# Side-chain replacements in a minibinder against a nucleotidyltransferase domain-containing protein

The target was a nucleotidyltransferase domain-containing protein from Fusobacteriaceae.

Target sequence: MKDEIIQIILEKLKDIDKEIVYIFGSYAKKENTEDSDVDIAFYSKDEYDSFDIFLLAQEISSEIKKEVDLVQLKNSSTVFQKEVVENGIYIYEKSSTLREKFELLVYKKYFKLNEERKEIIDNYEV

Starting binder sequence: MSLLEAAKISEEALEEVKEGIEEGDFEKASENMEKVESVMYEAIGDNEKLREKFEEALEKATYEGATTRLGKLRAKSAIEELKFAIYALVGLQ

This is the structural model for those sequences.
């Protein structure tokens, strides 16, 4: 992804009190084409109104001339967060310590879900 | 049918739901979600607390509007979350 596009994204997100911004989907997997959507996720301790986030995505889309999806991770499921953390590329971090802690917590939560499932199967298996 | 057996059947059906979402085959997704509901409600029976918790999990497992790449990812993630919630019900019985 061009640095110019990253700079536009980060400028448009300047009023969001964000800890981390990721690019994910086809751009992160290098499977993108000229017409590929730009998938953006951010983590903030604050929760933002979904309509405001949609409008912001449209503003970014207009400026970079690509379809843009913008997702706030705070309200996303553990499984979705794990997908973004595992397969995404961060383009902004307030602090590397905070980003690494968030990512480890996401993996820990996901691993716990799987352990609980396996334990239940083992305990109730006849 | 035990709740664990229903959960295992549901897990298999939920994989078909995710595949249907990915393929854009929402009839396949819907049919398999109906199977999940059928086996889970049968196994839950008259247990109102388990029924309420199952219904809470079902409400979060939406795939309506899952026609875009992001929508499909969100929907498949929600379906996977439903799988974990169903197994949690087994542990609560």
């Amino acid at each position: 992804m061009k640095d110019e596009i990253i700079q536009i994204i980060l400028e448009k997100l300047k009023d969001i009190d964000k800890e981390i911004v990721y690019i994910f989907g086809s751009y992160a997997k290098k499977e993108n084409t000229e017409d590929s959507d730009v998938d953006i996720a951010f983590y903030s301790k604050d929760e933002y109104d979904s309509f405001d986030i949609f409008l912001l995505a449209q503003e970014i889309s207009s400026e970079i001339k690509k379809e843009v999806d913008l997702v706030q991770l705070k309200n996303s499921s553990t499984v979705f967060q794990k997908e973004v953390v595992e397969n995404g590329i961060y383009i902004y971090e307030k602090s590397s310590t905070l980003r690494e802690k968030f990512e480890l917590l996401v993996y820990k939560k996901y691993f716990k879900l799987n352990e609980e499932r396996k334990e239940i199967i083992d305990n109730y298996e006849v | 049918m035990s709740l664990l057996e229903a959960a295992k059947i549901s897990e298999e059906a939920l994989e078909e739901v995710k595949e249907g979402i990915e393929e854009g085959d929402f009839e396949k997704a819907s049919e398999n979600m109906e199977k999940v509901e059928s086996v889970m409600y049968e196994a839950i029976g008259d247990n109102e607390k388990l029924r309420e918790k199952f219904e809470e999990a079902l409400e979060k497992a939406t795939y309506e509007g899952a026609t875009t790449r992001l929508g499909k990812l969100r929907a498949k993630s929600a379906i996977e979350e439903l799988k974990f919630a169903i197994y949690a019900l087994v542990g609560l019985q």

All structures and binding outcomes described here came from computation, and none was measured.

## Design 1: Leu73 to His, Tyr87 to Val, Gln93 to Tyr

Replacing binder Leu73 with His, Tyr87 with Val and Gln93 with Tyr was predicted to impair binding severely. Leu73 had rested against target Phe24, Phe80 and Glu83, Tyr87 against target Arg117, Ile120 and Ile121, and Gln93 against target Tyr124. The variant could not be placed reliably. A polar histidine or a short valine may have weakened the packing of binder helix 4, but no single replacement could be blamed. The starting sequence remained the working design.

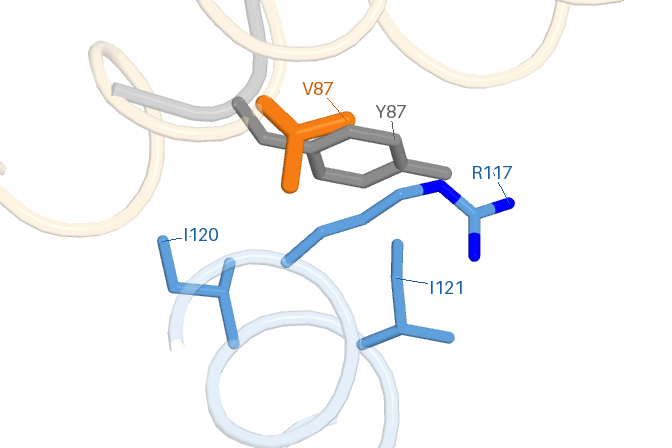
Binder Tyr87 to Val beside target Arg117, Ile120 and Ile121, with the old side chain gray, the new one orange and target residues blue. Each close-up shows one of several predicted models, with close polar atoms joined by dashes; the text follows the consensus of the predictions, so the two can differ.

## Design 2: Ser77 to Lys

Binder Ser77 to Lys ranked far worse than the working design. The serine, on helix 4, had sat against target Val79 and Phe80, and with lysine no dependable complex emerged. A long, charged side chain probably fitted poorly against this nonpolar surface.

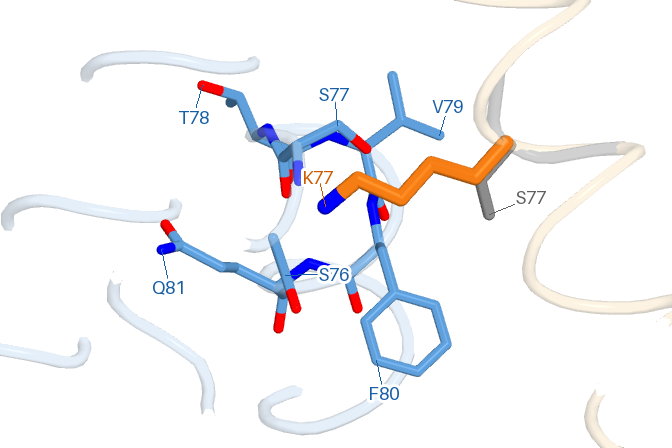
Binder Ser77 to Lys, overlaid on the earlier design's pose, with target residues Ser76 through Gln81.

## Design 3: Glu81 to Ile

With binder Glu81 changed to Ile, the design underperformed badly in silico. The glutamate had touched target Ser77 and Val79 and hydrogen-bonded to the backbone of target Thr78 and Val79. The variant's placement was uncertain. An isoleucine side chain cannot accept hydrogen bonds, so the loss of this polar anchor was a plausible cause.

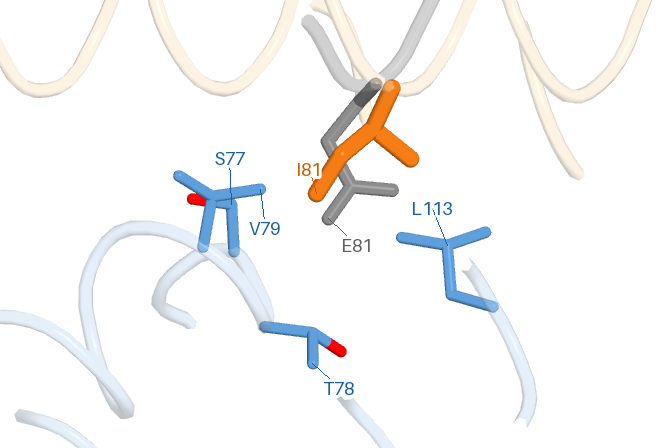
Binder Glu81 to Ile near target Ser77, Thr78, Val79 and Leu113.

## Design 4: Ser77 to Ile

Binder Ser77 to Ile was predicted to be very harmful. A hydrophobic residue might have seemed a natural partner for target Val79 and Phe80, yet the serine's contacts gave way to an unresolved binding mode. Since charged and nonpolar replacements had both fared poorly, size looked like the shared problem.

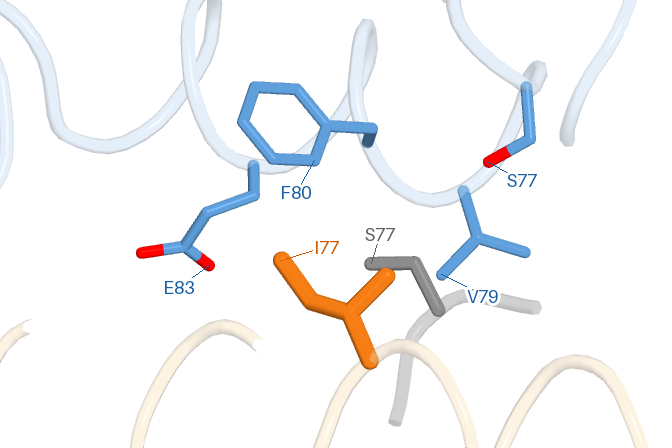
Binder Ser77 to Ile among target Ser77, Val79, Phe80 and Glu83.

## Design 5: Lys8 to Glu

The charge reversal Lys8 to Glu, on binder helix 1, ranked far worse. Lysine had formed a salt bridge with target Glu125, whereas the variant had no trustworthy docked position. Besides removing an attraction, the replacement would have brought like charges together, and that repulsion may have been the greater cost.

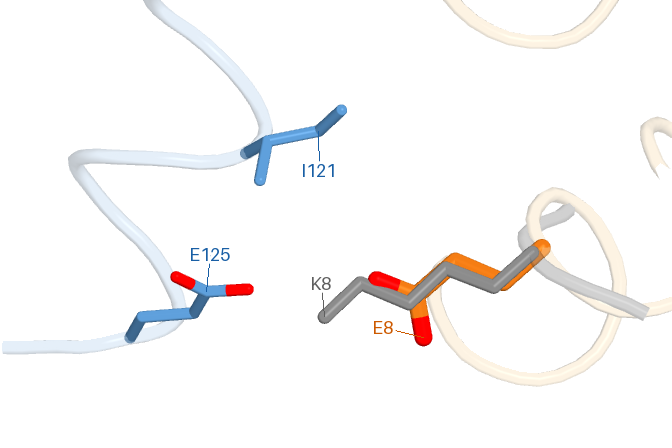
Binder Lys8 to Glu with target Ile121 and Glu125.

## Design 6: Arg69 to His, Phe84 to Tyr, Tyr87 to Asp

Together, binder Arg69 to His, Phe84 to Tyr and Tyr87 to Asp were predicted to impair binding greatly. Arg69 had only grazed the target, but Phe84 had nestled among target Val79, Tyr110, Leu113, Asn114 and Arg117, with Tyr87 covering target Arg117, Ile120 and Ile121. The new contacts could not be established. An added hydroxyl may have crowded the Phe84 site, or aspartate may have suited the isoleucines poorly; the effects were not separated.

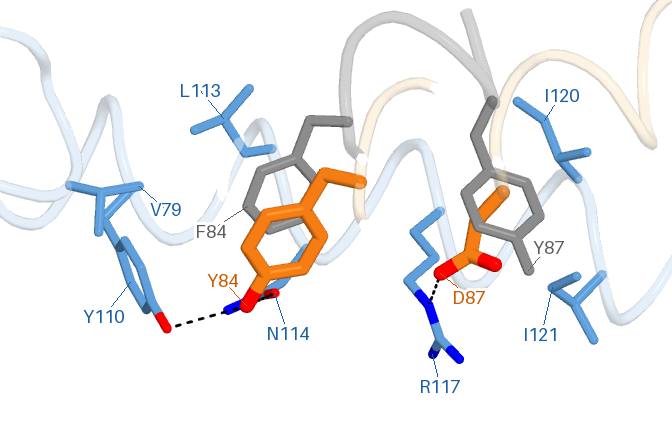
Binder Phe84 to Tyr and Tyr87 to Asp with target Val79, Tyr110, Leu113, Asn114, Arg117, Ile120 and Ile121.

## Design 7: Leu70 to Met

Binder Leu70 to Met was predicted to improve binding and was carried into the working design. Leucine had contacted target Phe24, Asp69, Val71 and Phe80. Methionine kept these partners and also reached target Asp39, while binder Arg69 gained a hydrogen bond to target Ser26. The longer, unbranched side chain probably followed this surface more closely while remaining nonpolar.

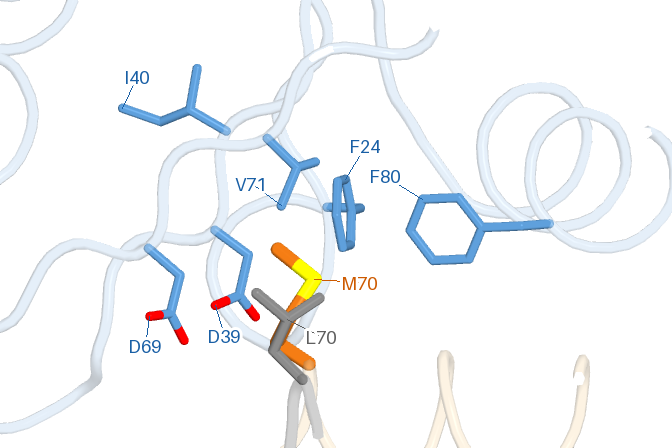
Binder Leu70 to Met with target Phe24, Asp39, Ile40, Asp69, Val71 and Phe80.

## Design 8: Ser77 to Phe

Against the updated working design, binder Ser77 to Phe ranked far worse. An aromatic ring could in principle have stacked on target Phe80, but no convincing complex was obtained. The space that serine occupied beside target Val79 and Phe80 was presumably too narrow for it.

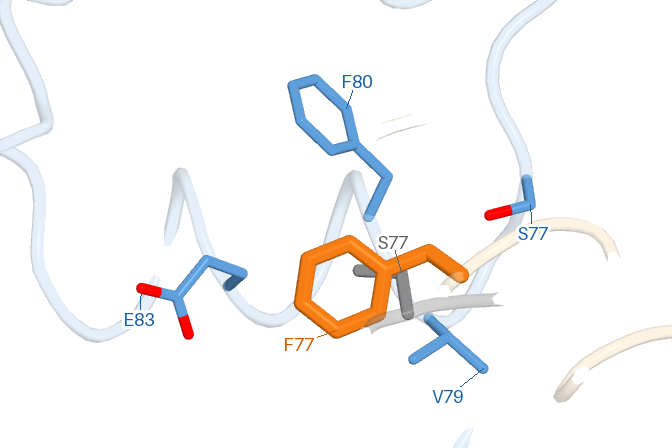
Binder Ser77 to Phe beside target Ser77, Val79, Phe80 and Glu83.

## Design 9: Ser77 to Val

Binder Ser77 to Val underperformed heavily in silico. Valine still touched target Val79 and Phe80, but its neighbors lost contacts: binder Met70 with target Val71, binder Arg74 with target Phe80, and binder Glu81 with target Ser77. This suggested that even a modest gain in bulk propped helix 4 away from the target. A replacement can keep its own contacts while disturbing those around it.

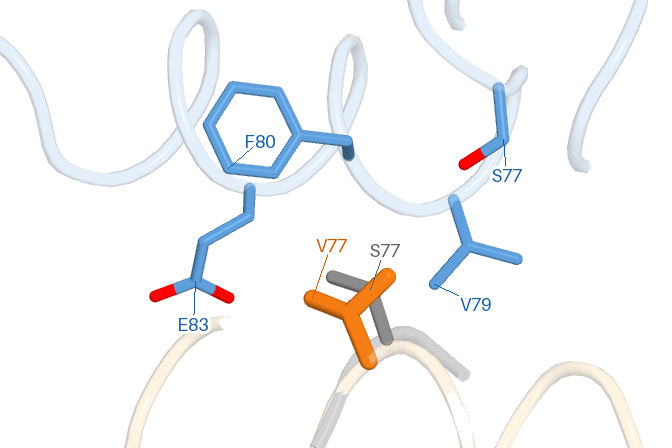
Binder Ser77 to Val with target Ser77, Val79, Phe80 and Glu83.

## Design 10: Glu80 to Met, Glu81 to Asn, Gly91 to Trp

The combination of binder Glu80 to Met, Glu81 to Asn and Gly91 to Trp was predicted to be strongly harmful. Both glutamates had lain against target Val79, Glu81 also meeting target Ser77, while Gly91 had merely brushed target Ile120 and Tyr124. How the variant would sit was unclear. Asparagine's shorter reach or tryptophan's bulk could have contributed, as could the lost negative charges.

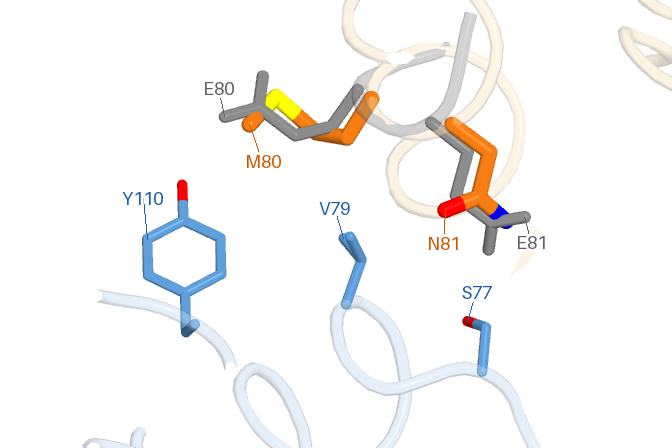
Binder Glu81 to Asn and Glu80 to Met, overlaid on the earlier design's pose, with target Ser77, Val79 and Tyr110.

## Design 11: Lys8 to Leu, Arg69 to Tyr, Arg74 to Met

A binder carrying Lys8 to Leu, Arg69 to Tyr and Arg74 to Met outperformed the working design in silico and took its place. Leu8 traded the salt bridge with target Glu125 for packing against target Ile121, so that bridge was dispensable in this setting. Tyr69 gave up arginine's hydrogen bond to target Ser26, stayed against target Gly25 and added target Phe24 and Asp39. Met74 touched target Phe80, as arginine had.

Elsewhere, binder Leu4 parted from target Ile121, and binder Gln93 from target Tyr124. Uncharged side chains may have matched the hydrophobic patches well enough to outweigh these losses, though the credit belonged to the set as a whole.

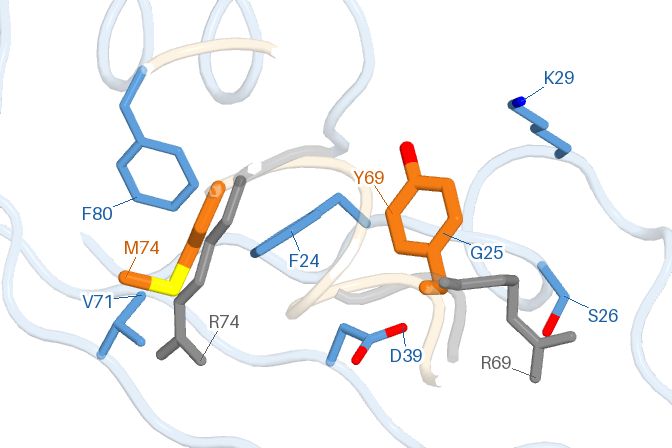
Binder Arg69 to Tyr and Arg74 to Met with target Phe24, Gly25, Ser26, Lys29, Asp39, Val71 and Phe80.

## Design 12: Glu80 to Trp

Binder Glu80 to Trp ranked worse than the new working design. Glutamate and tryptophan both leaned on target Val79, so the large ring found no additional partner. The contacts did not explain the decline.

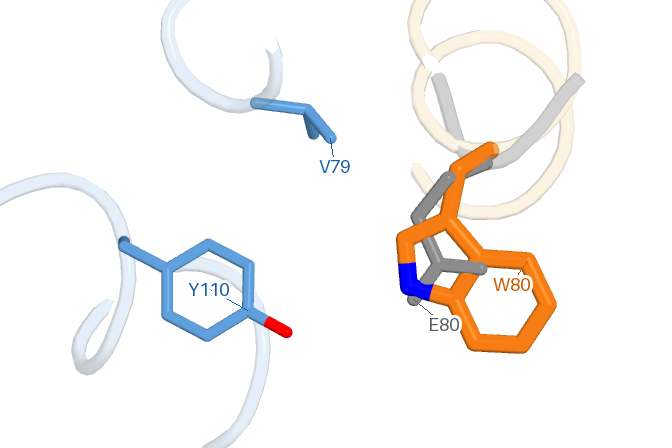
Binder Glu80 to Trp near target Val79 and Tyr110.

## Design 13: Leu4 to Met, Ser77 to Arg, Tyr87 to Leu

Changing binder Leu4 to Met, Ser77 to Arg and Tyr87 to Leu was predicted to impair binding sharply. Leu4 had met target Tyr124, Ser77 target Val79 and Phe80, and Tyr87 target Arg117, Ile120 and Ile121. No reliable arrangement was found for the variant. Given the single replacements at binder position 77, arginine's bulk was the leading suspect, although the other changes may have added to the harm.

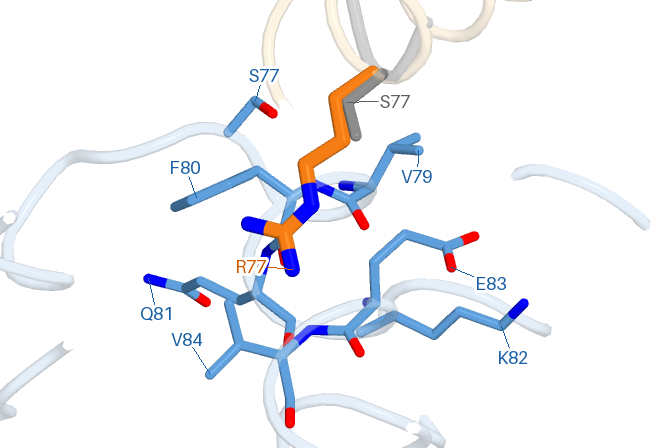
Binder Ser77 to Arg, overlaid on the earlier design's pose, with target Ser77 and Val79 through Val84.

## Design 14: Glu5 to Val

Binder Glu5 to Val was predicted to be harmless, ranking about level with the working design, and was not carried forward. Glutamate had made only glancing contact with target Tyr124, and valine made no persistent target contact. The position probably contributed too little here for the change to matter.

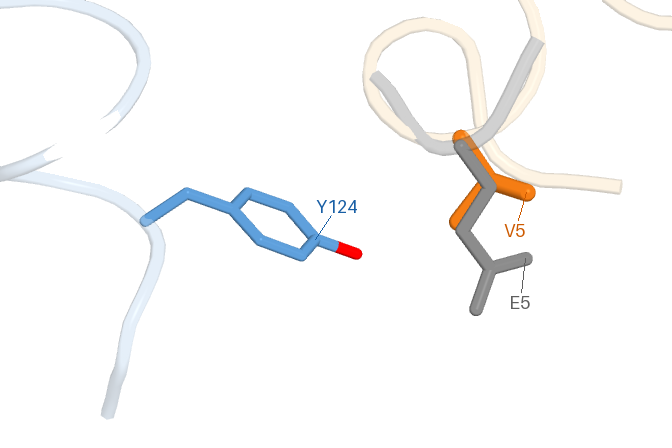
Binder Glu5 to Val with target Tyr124.

## Design 15: Glu11 to Gln, Leu73 to Glu, Glu80 to Asp

With binder Glu11 to Gln, Leu73 to Glu and Glu80 to Asp, the design ranked far worse. Glu11 had formed a salt bridge with target Arg117, Leu73 had covered target Phe24, Phe80 and Glu83, and Glu80 had touched target Val79. The variant's interface could not be defined. A carboxylate beside aromatic rings and another glutamate seemed especially unfavorable, but position 73 was not tested alone.

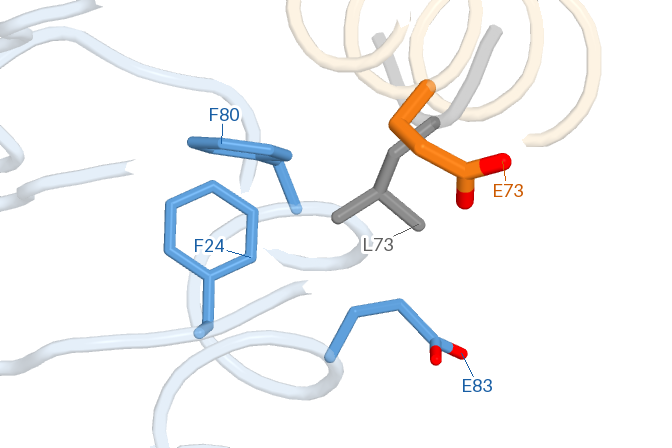
Binder Leu73 to Glu with target Phe24, Phe80 and Glu83.

## Design 16: Glu11 to Gln, Leu73 to Tyr, Glu81 to Gln

Binder Glu11 to Gln, Leu73 to Tyr and Glu81 to Gln jointly underperformed in silico by a wide margin. The bound geometry was left in doubt. Neutral Gln11 could not have kept the salt bridge with target Arg117, and Gln81 may have held the backbone of target Thr78 and Val79 less well than a carboxylate. Tyrosine might also have overfilled leucine's place beside target Phe24 and Phe80.

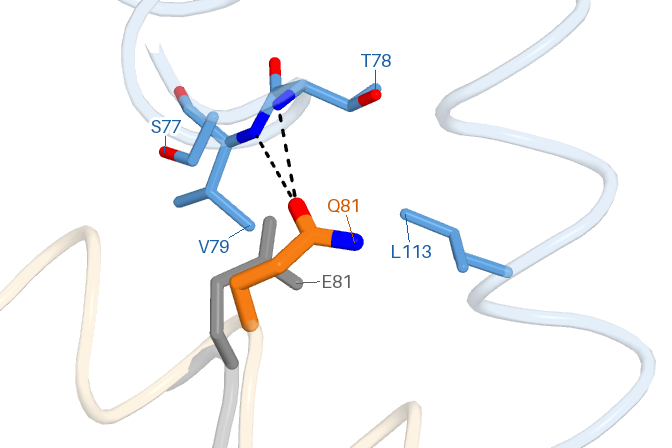
Binder Glu81 to Gln beside target Ser77, Thr78, Val79 and Leu113.

## Design 17: Leu4 to Ile

Binder Leu4 to Ile was predicted to be helpful and entered the working design. Both isomers contacted target Tyr124, and the differences appeared elsewhere: binder Glu5 and Leu8 now also packed against that tyrosine, and binder Lys83 against target Arg117. Branching closer to the backbone may have shifted helix 1 into a snugger fit.

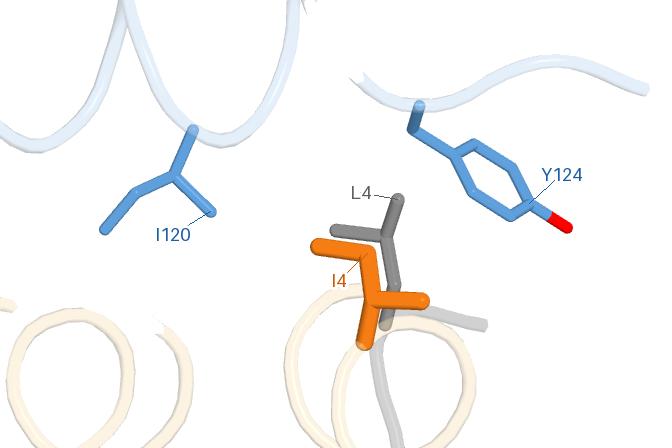
Binder Leu4 to Ile with target Ile120 and Tyr124.

## Design 18: Lys83 to Trp

Binder Lys83 to Trp ranked far worse and was not kept. Lysine had lain against target Arg117 despite their like charges, and tryptophan preserved the contact without the charge. However, binder Glu5 lost its contact with target Tyr124, as did binder Leu8 with target Ile121. The bulky ring may have displaced helix 1, costing more than any relief of repulsion returned.

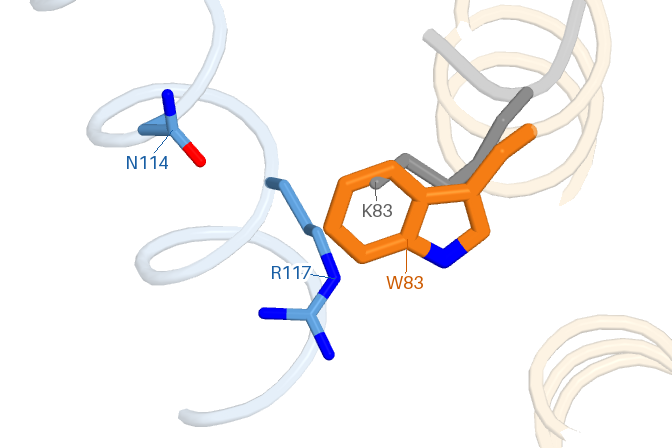
Binder Lys83 to Trp near target Asn114 and Arg117.

## The final design

Design 17 was the best overall and ranked far better than the start. It combined binder Leu4 to Ile, Lys8 to Leu, Arg69 to Tyr, Leu70 to Met and Arg74 to Met, and its interface was predicted with confidence.

Final binder sequence: MSLIEAALISEEALEEVKEGIEEGDFEKASENMEKVESVMYEAIGDNEKLREKFEEALEKATYEGATTYMGKLMAKSAIEELKFAIYALVGLQ

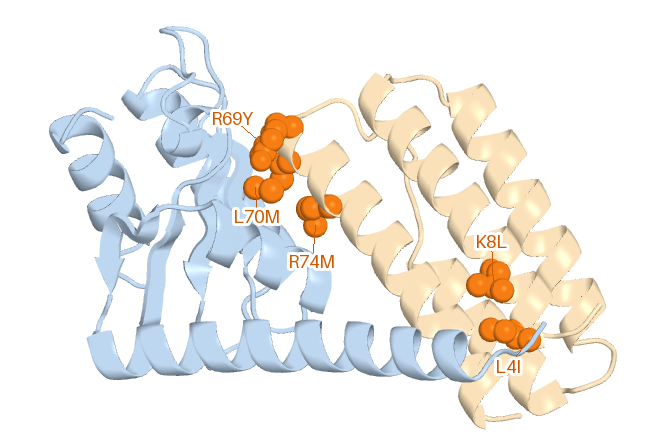
The whole final complex, with the target pale blue, the binder pale orange and side chains that differ from the start as orange spheres.

## What this target wants from a binder

The predictions favored an interface carried mainly by binder helix 4. At one end, aromatic or nonpolar side chains (Tyr69, Met70, Leu73 and Met74) covered the patch around target Phe24, Val71 and Phe80. In the middle, a small binder Ser77 sat against target Val79 and Phe80, and binder Glu81 hydrogen-bonded to the target backbone. Further along, binder Phe84 and Tyr87 lay on the target helix from Tyr110 to Ile121. These aromatics, like Leu73, were replaced only in combinations, so their individual requirements remained uncertain.

On binder helix 1, the predictions favored aliphatic Ile4 against target Tyr124 and, as part of a combined change, Leu8 against target Ile121 and Tyr124. Acidic Glu11 stayed paired with target Arg117.

The predictions argued most consistently against anything larger than serine at binder position 77. They also disfavored losing the carboxylate at binder position 81, an acid at position 8, and tryptophan at position 80 or 83.